# Mutating a nanobody against bacterial thioredoxin

The target was a bacterial thioredoxin, a small protein that reduces disulfide bonds in other proteins.

Target sequence: MAHAQKVPFQELIKQSDVPILIDFWAPWCGPCRAMAPVLQQIADRYRGQLKVLKINVDDNPAIANHYRIQSIPTLMLFEQGKVVMQQAGAVPYEALAERLKPFLKAAA

Starting nanobody (VHH): DVQLQESGGGLVQAGGSLRLSCAASGSTSSIRVMGWWRQAPGKEREFVARIINGDDILLADSVKGRFTISIDSAENTLALQMNRLKPEDTAVYYCFAMDSRYYWGQGTQVTVSS

Predicted starting complex, target first:
């Protein structure tokens, strides 16, 4: 996962040519840690079609509040600055991949 | 299943102090984060402070140096010591806690008059 905090968060999600999957998480959260390998597998599989970023809610309370995060982990898919899918709770790779497919463009 | 109850709010003159408390009850053994948010009328709620595992503290810039957050482990009670209060600190103050879910109290009013 890339460290993408050099630009304001809202600019980052608006500027992307591909959808951005955001993982809202915290280090003390066991299910969040279990999602890390799933998200790495997603990032590798869809390189160039999707960006995967992580937002630590302990360090970014204002962002978590803005999107009204009620629990962690929560995944949100952004397309051109808008939330187009969200998933509360940990999820297996296959289930997540299926949920993402409608939003992904074929590789060129 | 966590219940949070705030107390200690009230009316105070600018420059004064208040101490808010938040008592947690229910299934509290899994809670890792506790903290405070506040909301003035007609505004979005604003982060104030949080504490992780009783010792990792973050304060909002607007209250840094004036507010102190702590947990009394003997009473399972979160506290917010608010010093040198300003009229812009006027808000309903909400206690929150997390295990993997956010839990919220009902809020306590703090009013700071000039």
């Amino acid at each position: 996962m890339a460290h993408a905090q050099k630009v304001p968060f809202q600019e980052l999600i608006k500027q992307s040519d591909v959808p951005i999957l955001i993982d809202f998480w915290a280090p003390w959260c066991g299910p969040c840690r279990a999602m890390a390998p799933v998200l790495q597998q997603i990032a590798d599989r869809y390189r160039g079609q999707l960006k995967v970023l992580k937002i630590n809610v302990d360090d970014n309370p204002a962002i978590a509040n803005h999107y009204r995060i009620q629990s962690i982990p929560t995944l949100m898919l952004f397309e051109q600055g808008k939330v187009v899918m969200q998933q509360a709770g940990a999820v297996p790779y296959e289930a997540l991949a299926e949920r993402l497919k409608p939003f992904l463009k074929a590789a060129a | 299943d966590v219940q949070l109850q705030e107390s200690g709010g009230g009316l105070v003159q600018a420059g004064g102090s208040l101490r808010l408390s938040c008592a947690a009850s229910g299934s509290t053994s899994s809670i890792r984060v506790m903290g405070w948010w506040r909301q003035a009328p007609g505004k979005e709620r604003e982060f104030v402070a949080r504490i992780i595992n009783g010792d990792d503290i973050l304060l909002a810039d607007s209250v840094k140096g004036r507010f102190t957050i702590s947990i009394d482990s003997a009473e399972n009670t979160l506290a917010l010591q608010m010093n040198r209060l300003k009229p812009e600190d006027t808000a309903v103050y909400y206690c929150f806690a997390m295990d993997s879910r956010y839990y919220w109290g009902q809020g306590t009013q703090v009013t700071v008059s000039s």

The site on the target comprised loop residues Trp28, Cys29, Val57 to Asp59 and Ile69 to Ile72, with helical residues Pro31, Pro61, Ala62 and Asn65. Numbering runs sequentially along each chain, not by an antibody scheme.

All structures and effects on binding here were computed, and none has been tested experimentally. Each step mutated the nanobody's parent sequence, meaning the best design up to then, and was compared with it.

## Step 1: arginine 50 to valine

Arg50, in CDR2, formed a salt bridge with the target's Asp59 and a hydrogen bond to the backbone of Asp58. With valine there, predicted affinity fell sharply, and no reliable binding pose emerged. A short hydrocarbon side chain can make neither interaction, which probably explains the loss.

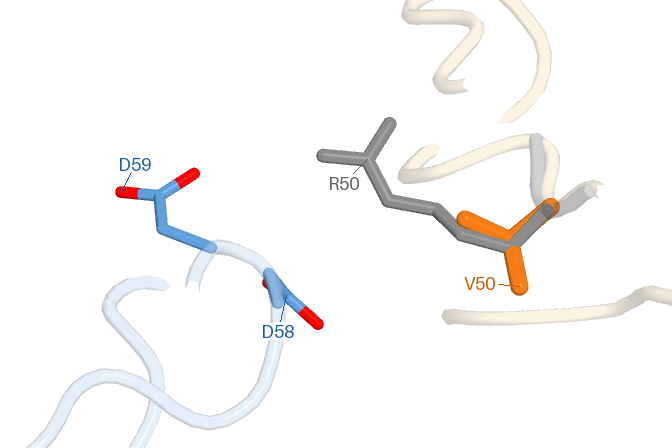
Arginine 50 to valine on the parent's pose, with the old side chain gray, the new one orange and target Asp58 and Asp59 blue. In every panel, a dashed line is a polar contact in that particular model; some don't hold up in repeat predictions, and the text doesn't count them.

## Step 2: leucine 58 to glycine and tyrosine 102 to leucine

Leu58 in CDR2 rested on the target's Pro61. Tyr102 in CDR3 lay against target Ile69 and Gln70, sharing a backbone hydrogen bond with the latter. The pair was expected to reduce affinity greatly and could not be placed with confidence. Both mutations removed packing surface, so either might have been responsible.

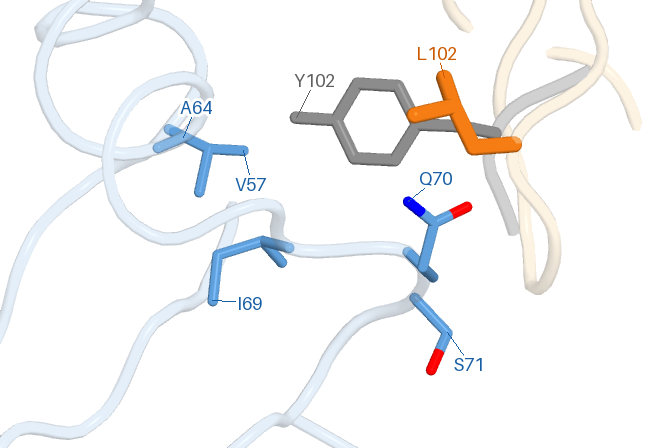
Tyrosine 102 to leucine, overlaid on the parent's pose near target Ile69 and Gln70.

## Step 3: arginine 101 to glutamine

Arg101 in CDR3 leaned on the target's Ser71. The glutamine variant came out far behind in the prediction, with no dependable pose. That one modest contact did not readily explain so large a drop.

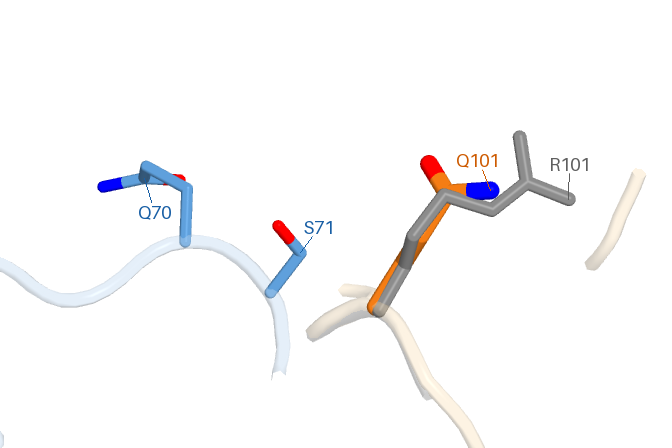
Arginine 101 to glutamine, overlaid on the parent's pose beside target Gln70 and Ser71.

## Step 4: arginine 32 to serine

Arg32 in CDR1 lay along the target's Trp28 and hydrogen bonded to its backbone. Serine made a much poorer predicted binder, whose placement was uncertain. It was probably too short to cover the tryptophan ring.

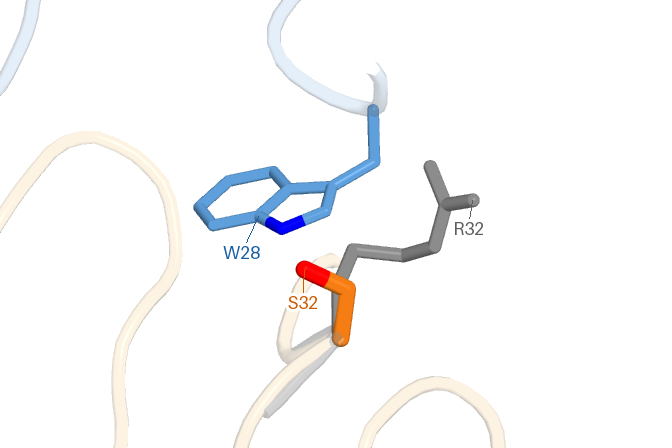
Arginine 32 to serine, overlaid on the parent's pose beside target Trp28.

## Step 5: methionine 98 to leucine and tyrosine 102 to valine

In CDR3, Met98 touched the target's Trp28 and Ile72, while Tyr102 covered Ile69 and Gln70. Together the mutations were expected to hurt badly, and no convincing complex formed. Branched side chains may have fitted these surfaces poorly, though their separate effects were unknown.

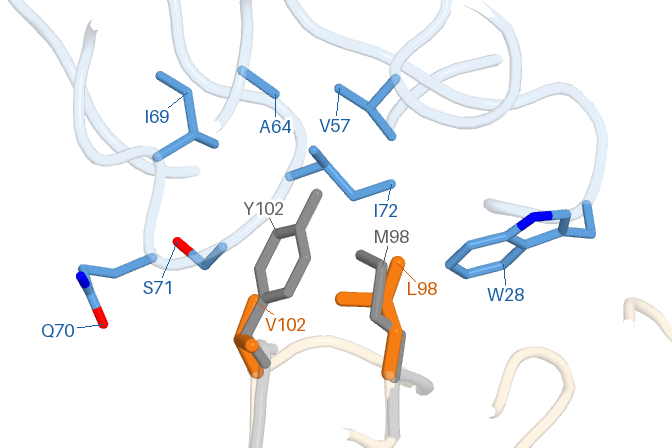
Both mutations, at 98 and 102, overlaid on the parent's pose near target Trp28 and Ile69 to Ile72.

## Step 6: isoleucine 52 to phenylalanine and aspartate 99 to valine

Ile52 in CDR2 sat against the target's Asp58, and Asp99 in CDR3 only grazed Trp28. Predicted affinity fell steeply, leaving no trustworthy pose. The ring may have crowded Asp58, or losing the aspartate may have altered the CDR3 loop.

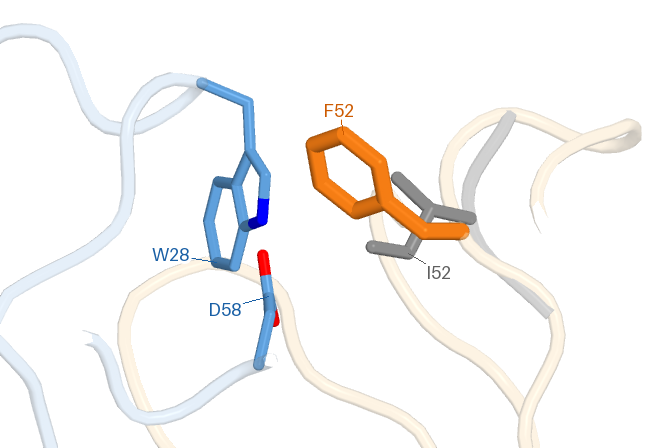
Isoleucine 52 to phenylalanine, overlaid on the parent's pose with target Trp28 and Asp58.

## Step 7: arginine 32 to lysine and leucine 58 to methionine

Arg32 met the target's Trp28 through packing and a hydrogen bond, and Leu58 contacted Pro61. This pair was expected to enhance affinity and became the parent sequence. Lys32 still lay on Trp28, without the hydrogen bond, and Met58 still met Pro61. Given the serine result, length at 32 seemed more important than that bond. The contacts did not explain the gain, and neither mutation could be credited alone.

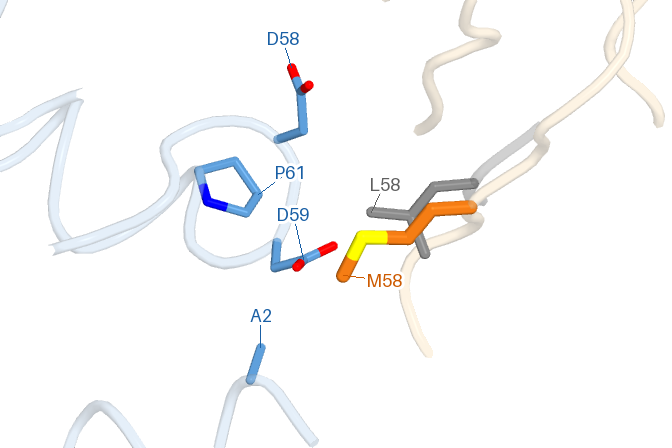
Leucine 58 to methionine, with target Asp58, Asp59 and Pro61.

## Step 8: methionine 98 to glutamine

In this parent, Met98 nestled against the target's Trp28, Val57 and Ile72. Glutamine was expected to reduce affinity severely, and the model found no secure pose. Although similar in length, it probably suited these hydrophobic neighbors poorly because of its polar amide.

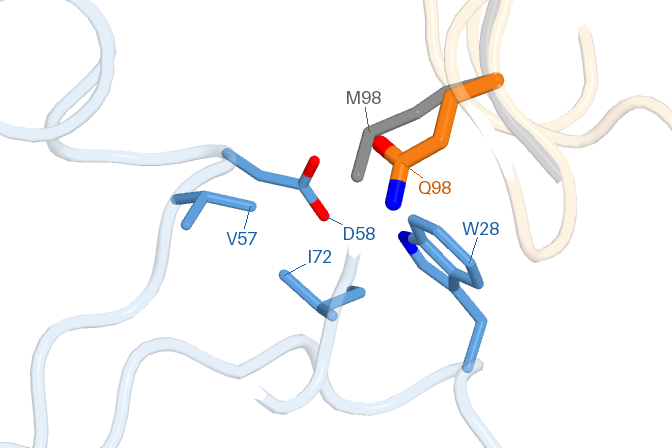
Methionine 98 to glutamine, overlaid on the parent's pose among target Trp28, Val57, Asp58 and Ile72.

## Step 9: methionine 98 to histidine

The same methionine, touching target Trp28, Val57 and Ile72, next became histidine. The variant came out ahead in the prediction and was carried forward. His98 gave up Val57 and Ile72, kept Trp28 and gained a hydrogen bond to the target's Asp58. Polarity was apparently acceptable here when it came on a flat ring that could also pack against tryptophan.

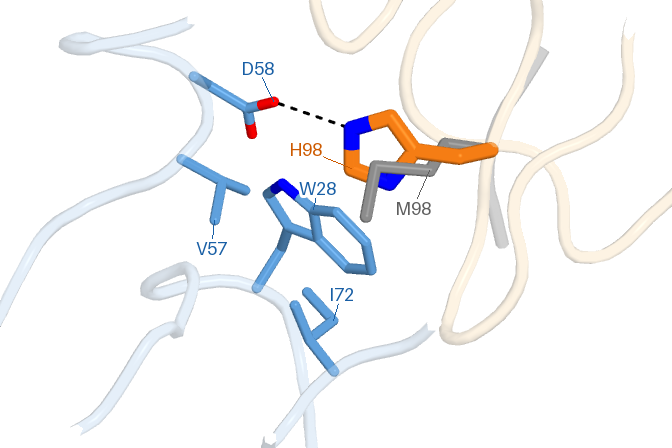
Methionine 98 to histidine, with target Trp28, Val57, Asp58 and Ile72.

## Step 10: arginine 101 to glutamine, revisited

By now Arg101 only brushed the target's Gln70 and Ser71. Glutamine left predicted affinity essentially unchanged, and the parent was kept. It touched the same residues just as lightly. The contrast with step 3 suggested that a mutation's effect can depend on the surrounding sequence.

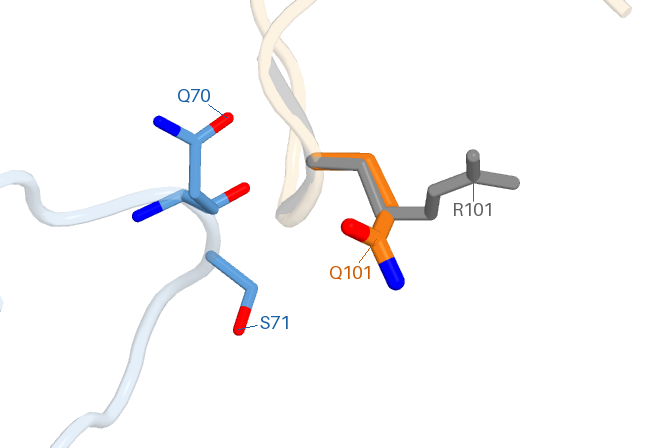
Arginine 101 to glutamine, beside target Gln70 and Ser71.

## Step 11: arginine 50 to asparagine and histidine 98 to aspartate

Arg50 engaged the target's Asp58 and Asp59, while His98 engaged Trp28 and Asp58. The double mutant was a far poorer predicted binder and lacked a credible pose. Removing a positive charge and adding a negative one probably both clashed with the needs of this acidic patch.

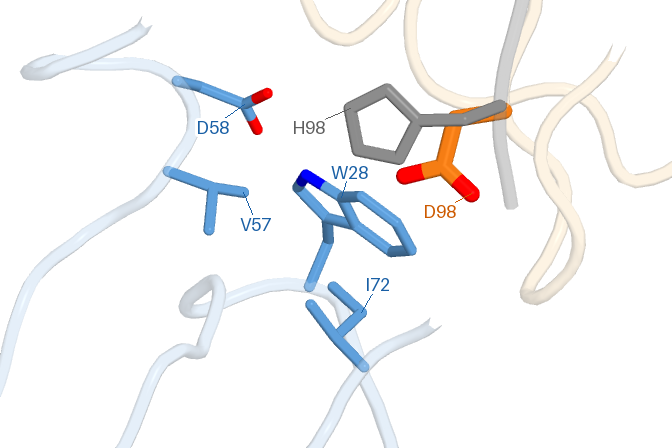
Histidine 98 to aspartate, overlaid on the parent's pose near target Trp28 and Asp58.

## Step 12: serine 100 to lysine

Ser100 in CDR3 shared a backbone hydrogen bond with the target's Ile72. Lysine was expected to hurt considerably, and its complex could not be modeled reliably. It may have brought a charge too near the nonpolar Pro31 and Ile72 of the target.

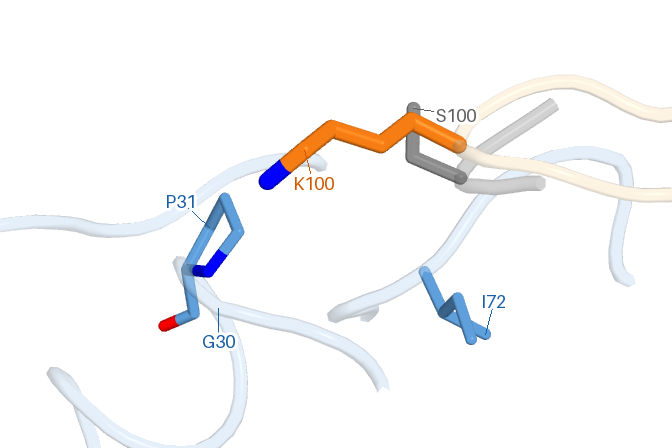
Serine 100 to lysine, overlaid on the parent's pose by target Gly30, Pro31 and Ile72.

## Step 13: tyrosine 102 to glutamine

Tyr102 still lay across the target's Ile69 and Gln70. On its replacement with glutamine, predicted affinity fell a long way and the pose became uncertain. Glutamine could in principle keep the backbone hydrogen bond, so this single mutation pointed to the tyrosine side chain itself.

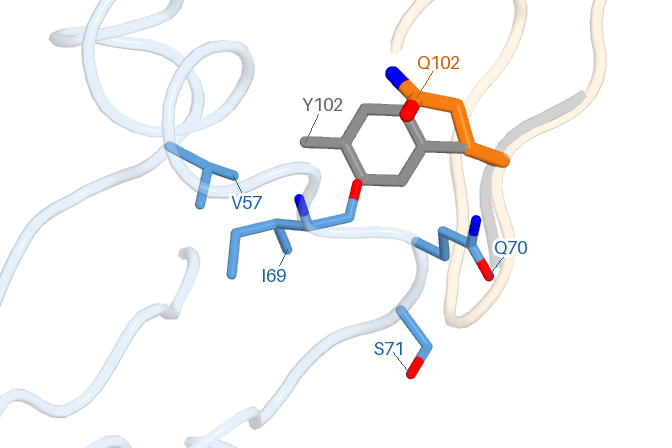
Tyrosine 102 to glutamine, overlaid on the parent's pose near target Ile69 and Gln70.

## Step 14: histidine 98 to phenylalanine and tyrosine 102 to phenylalanine

His98 contacted the target's Trp28 and Asp58, and Tyr102 its Ile69 and Gln70. The variant came out well behind in the prediction, without a pose that could be trusted. Both positions stayed aromatic but lost polar groups, so rings alone seemed insufficient at one or both.

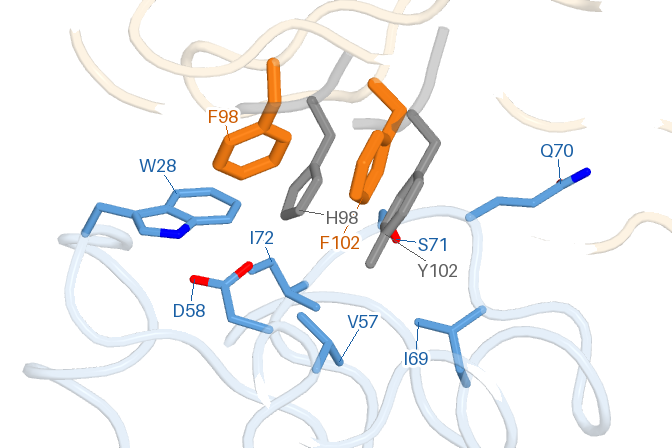
Phenylalanine replacing histidine 98 and tyrosine 102, with target Trp28, Asp58, Ile69 and Gln70.

## Step 15: serine 100 to methionine

Ser100 contributed only its backbone hydrogen bond to the target's Ile72. Methionine was expected to help, and this variant became the parent sequence. Met100 preserved the bond and added packing against target Cys29, Pro31 and Ile72. An uncharged chain may have suited this nonpolar surface where lysine had not.

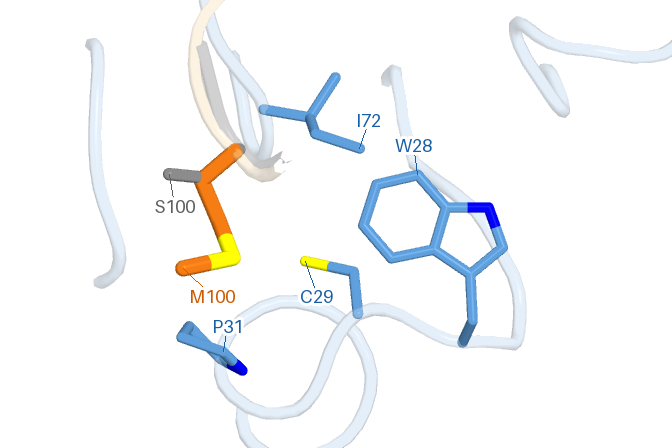
Serine 100 to methionine, with target Trp28, Cys29, Pro31 and Ile72.

## Step 16: valine 33 to proline and tyrosine 102 to asparagine

Val33 in CDR1 touched the target's Trp28, and Tyr102 bordered Ile69 and Gln70. Predicted affinity fell heavily, with no well-defined complex. Proline may have distorted CDR1, but the earlier glutamine result suggested that losing the tyrosine could have been enough.

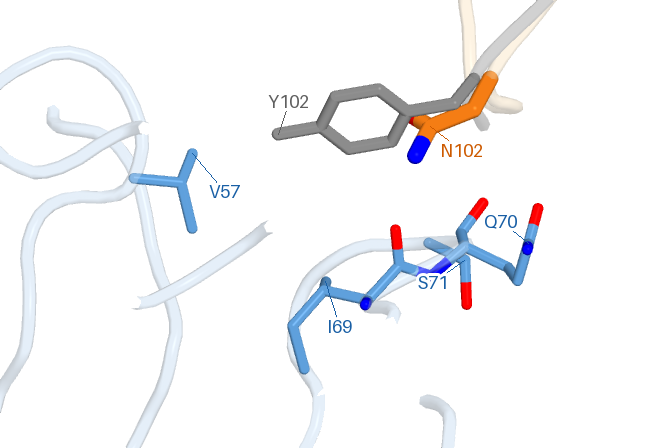
Tyrosine 102 to asparagine, overlaid on the parent's pose near target Ile69 and Gln70.

## Step 17: histidine 98 to lysine

His98 lay against the target's Trp28 and hydrogen bonded to Asp58. Lysine gave a poorer predicted binder, even though it still touched Trp28 and formed a salt bridge with Asp58. The ring's fit may have been worth more than a charge pair, which is costly to strip of water.

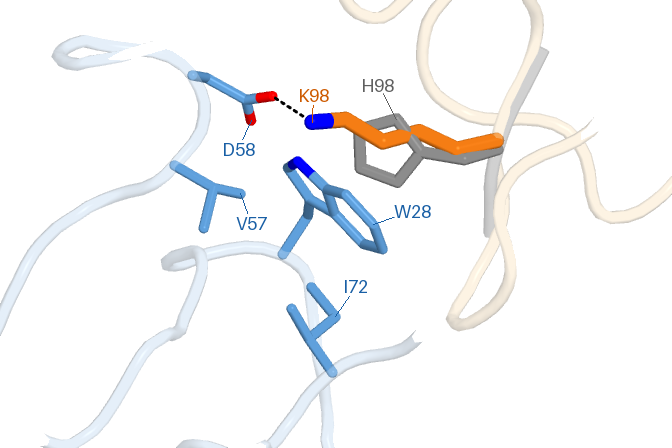
Histidine 98 to lysine, with target Trp28, Val57, Asp58 and Ile72.

## Step 18: methionine 100 to glycine

Met100 covered the target's Cys29, Pro31 and Ile72. Glycine came out about level in the prediction, so methionine stayed. Only the backbone hydrogen bond to Ile72 remained, which cast doubt on packing as the reason for the gain in step 15. Perhaps both residues benefited from lacking a polar side chain.

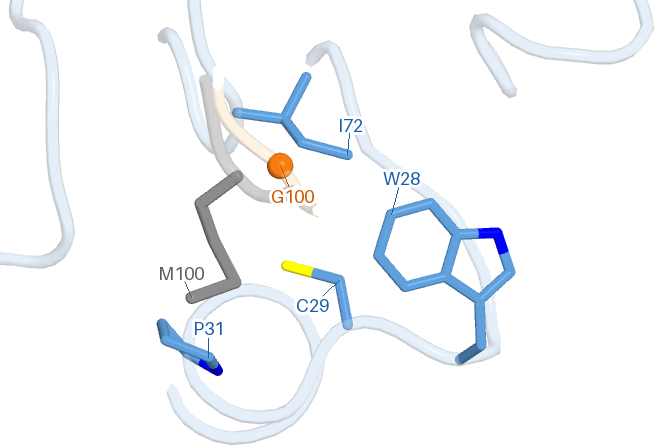
Methionine 100 to glycine, with target Trp28, Cys29, Pro31 and Ile72.

## Step 19: isoleucine 52 to asparagine

Ile52 rested against the target's Asp58. Asparagine was expected to reduce affinity markedly. It made its own hydrogen bond to Asp58, but the bond from His98 to Asp58 and the salt bridge from Arg50 to Asp59 both disappeared. One new polar contact had apparently disrupted two existing ones.

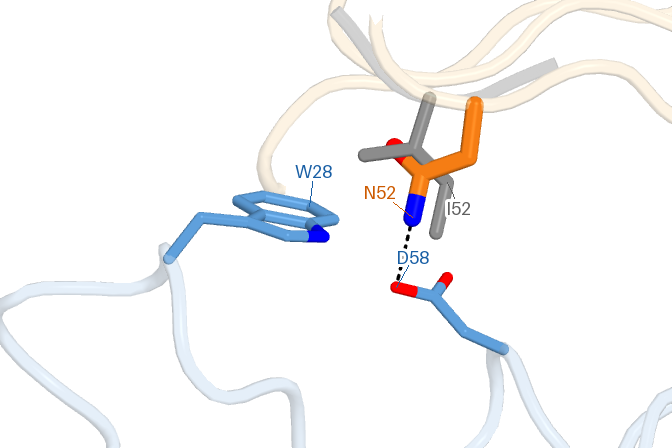
Isoleucine 52 to asparagine, with target Trp28 and Asp58.

## The resulting design

The best design came from step 15 and carried Lys32, Met58, His98 and Met100. It was a far better predicted binder than the starting nanobody, with a confidently modeled interface.

Final sequence: DVQLQESGGGLVQAGGSLRLSCAASGSTSSIKVMGWWRQAPGKEREFVARIINGDDIMLADSVKGRFTISIDSAENTLALQMNRLKPEDTAVYYCFAHDMRYYWGQGTQVTVSS

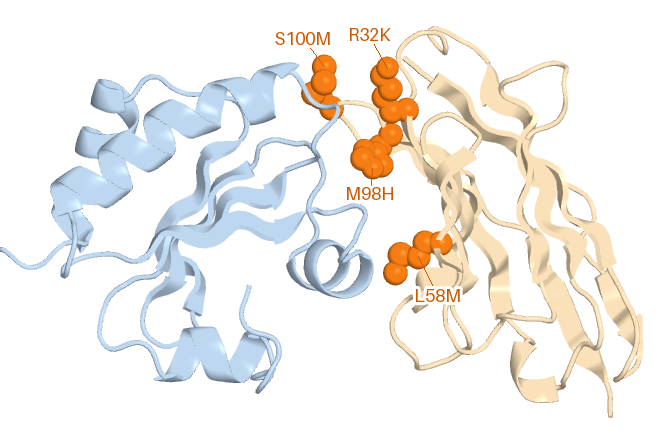
The final complex, with the target pale blue, the nanobody pale orange and its mutated side chains as orange spheres.

## What this target wants from a binder

Around the target's Trp28, the predictions favor a long side chain at nanobody position 32, alongside Val33, and a histidine at 98 that also reaches Asp58. At the acidic Asp58 and Asp59, they favor Arg50 with the nonpolar Ile52 nearby. The target's Pro61 was met by Met58 and by the framework's Trp37 and Phe47, while Trp37 and Arg45 contacted Asn65; these framework residues were never varied.

Along the target's Ile69 to Ile72, the favored arrangement has backbone hydrogen bonds from positions 100 and 102, with methionine or glycine at 100 and tyrosine at 102. Every variant lacking that tyrosine was a much poorer predicted binder, although only glutamine was tried alone.

The predictions argue against serine at 32, valine at 50, asparagine at 52, glutamine or lysine at 98, and lysine at 100. They also caution against judging a mutation by its new hydrogen bond or salt bridge without checking what it displaces.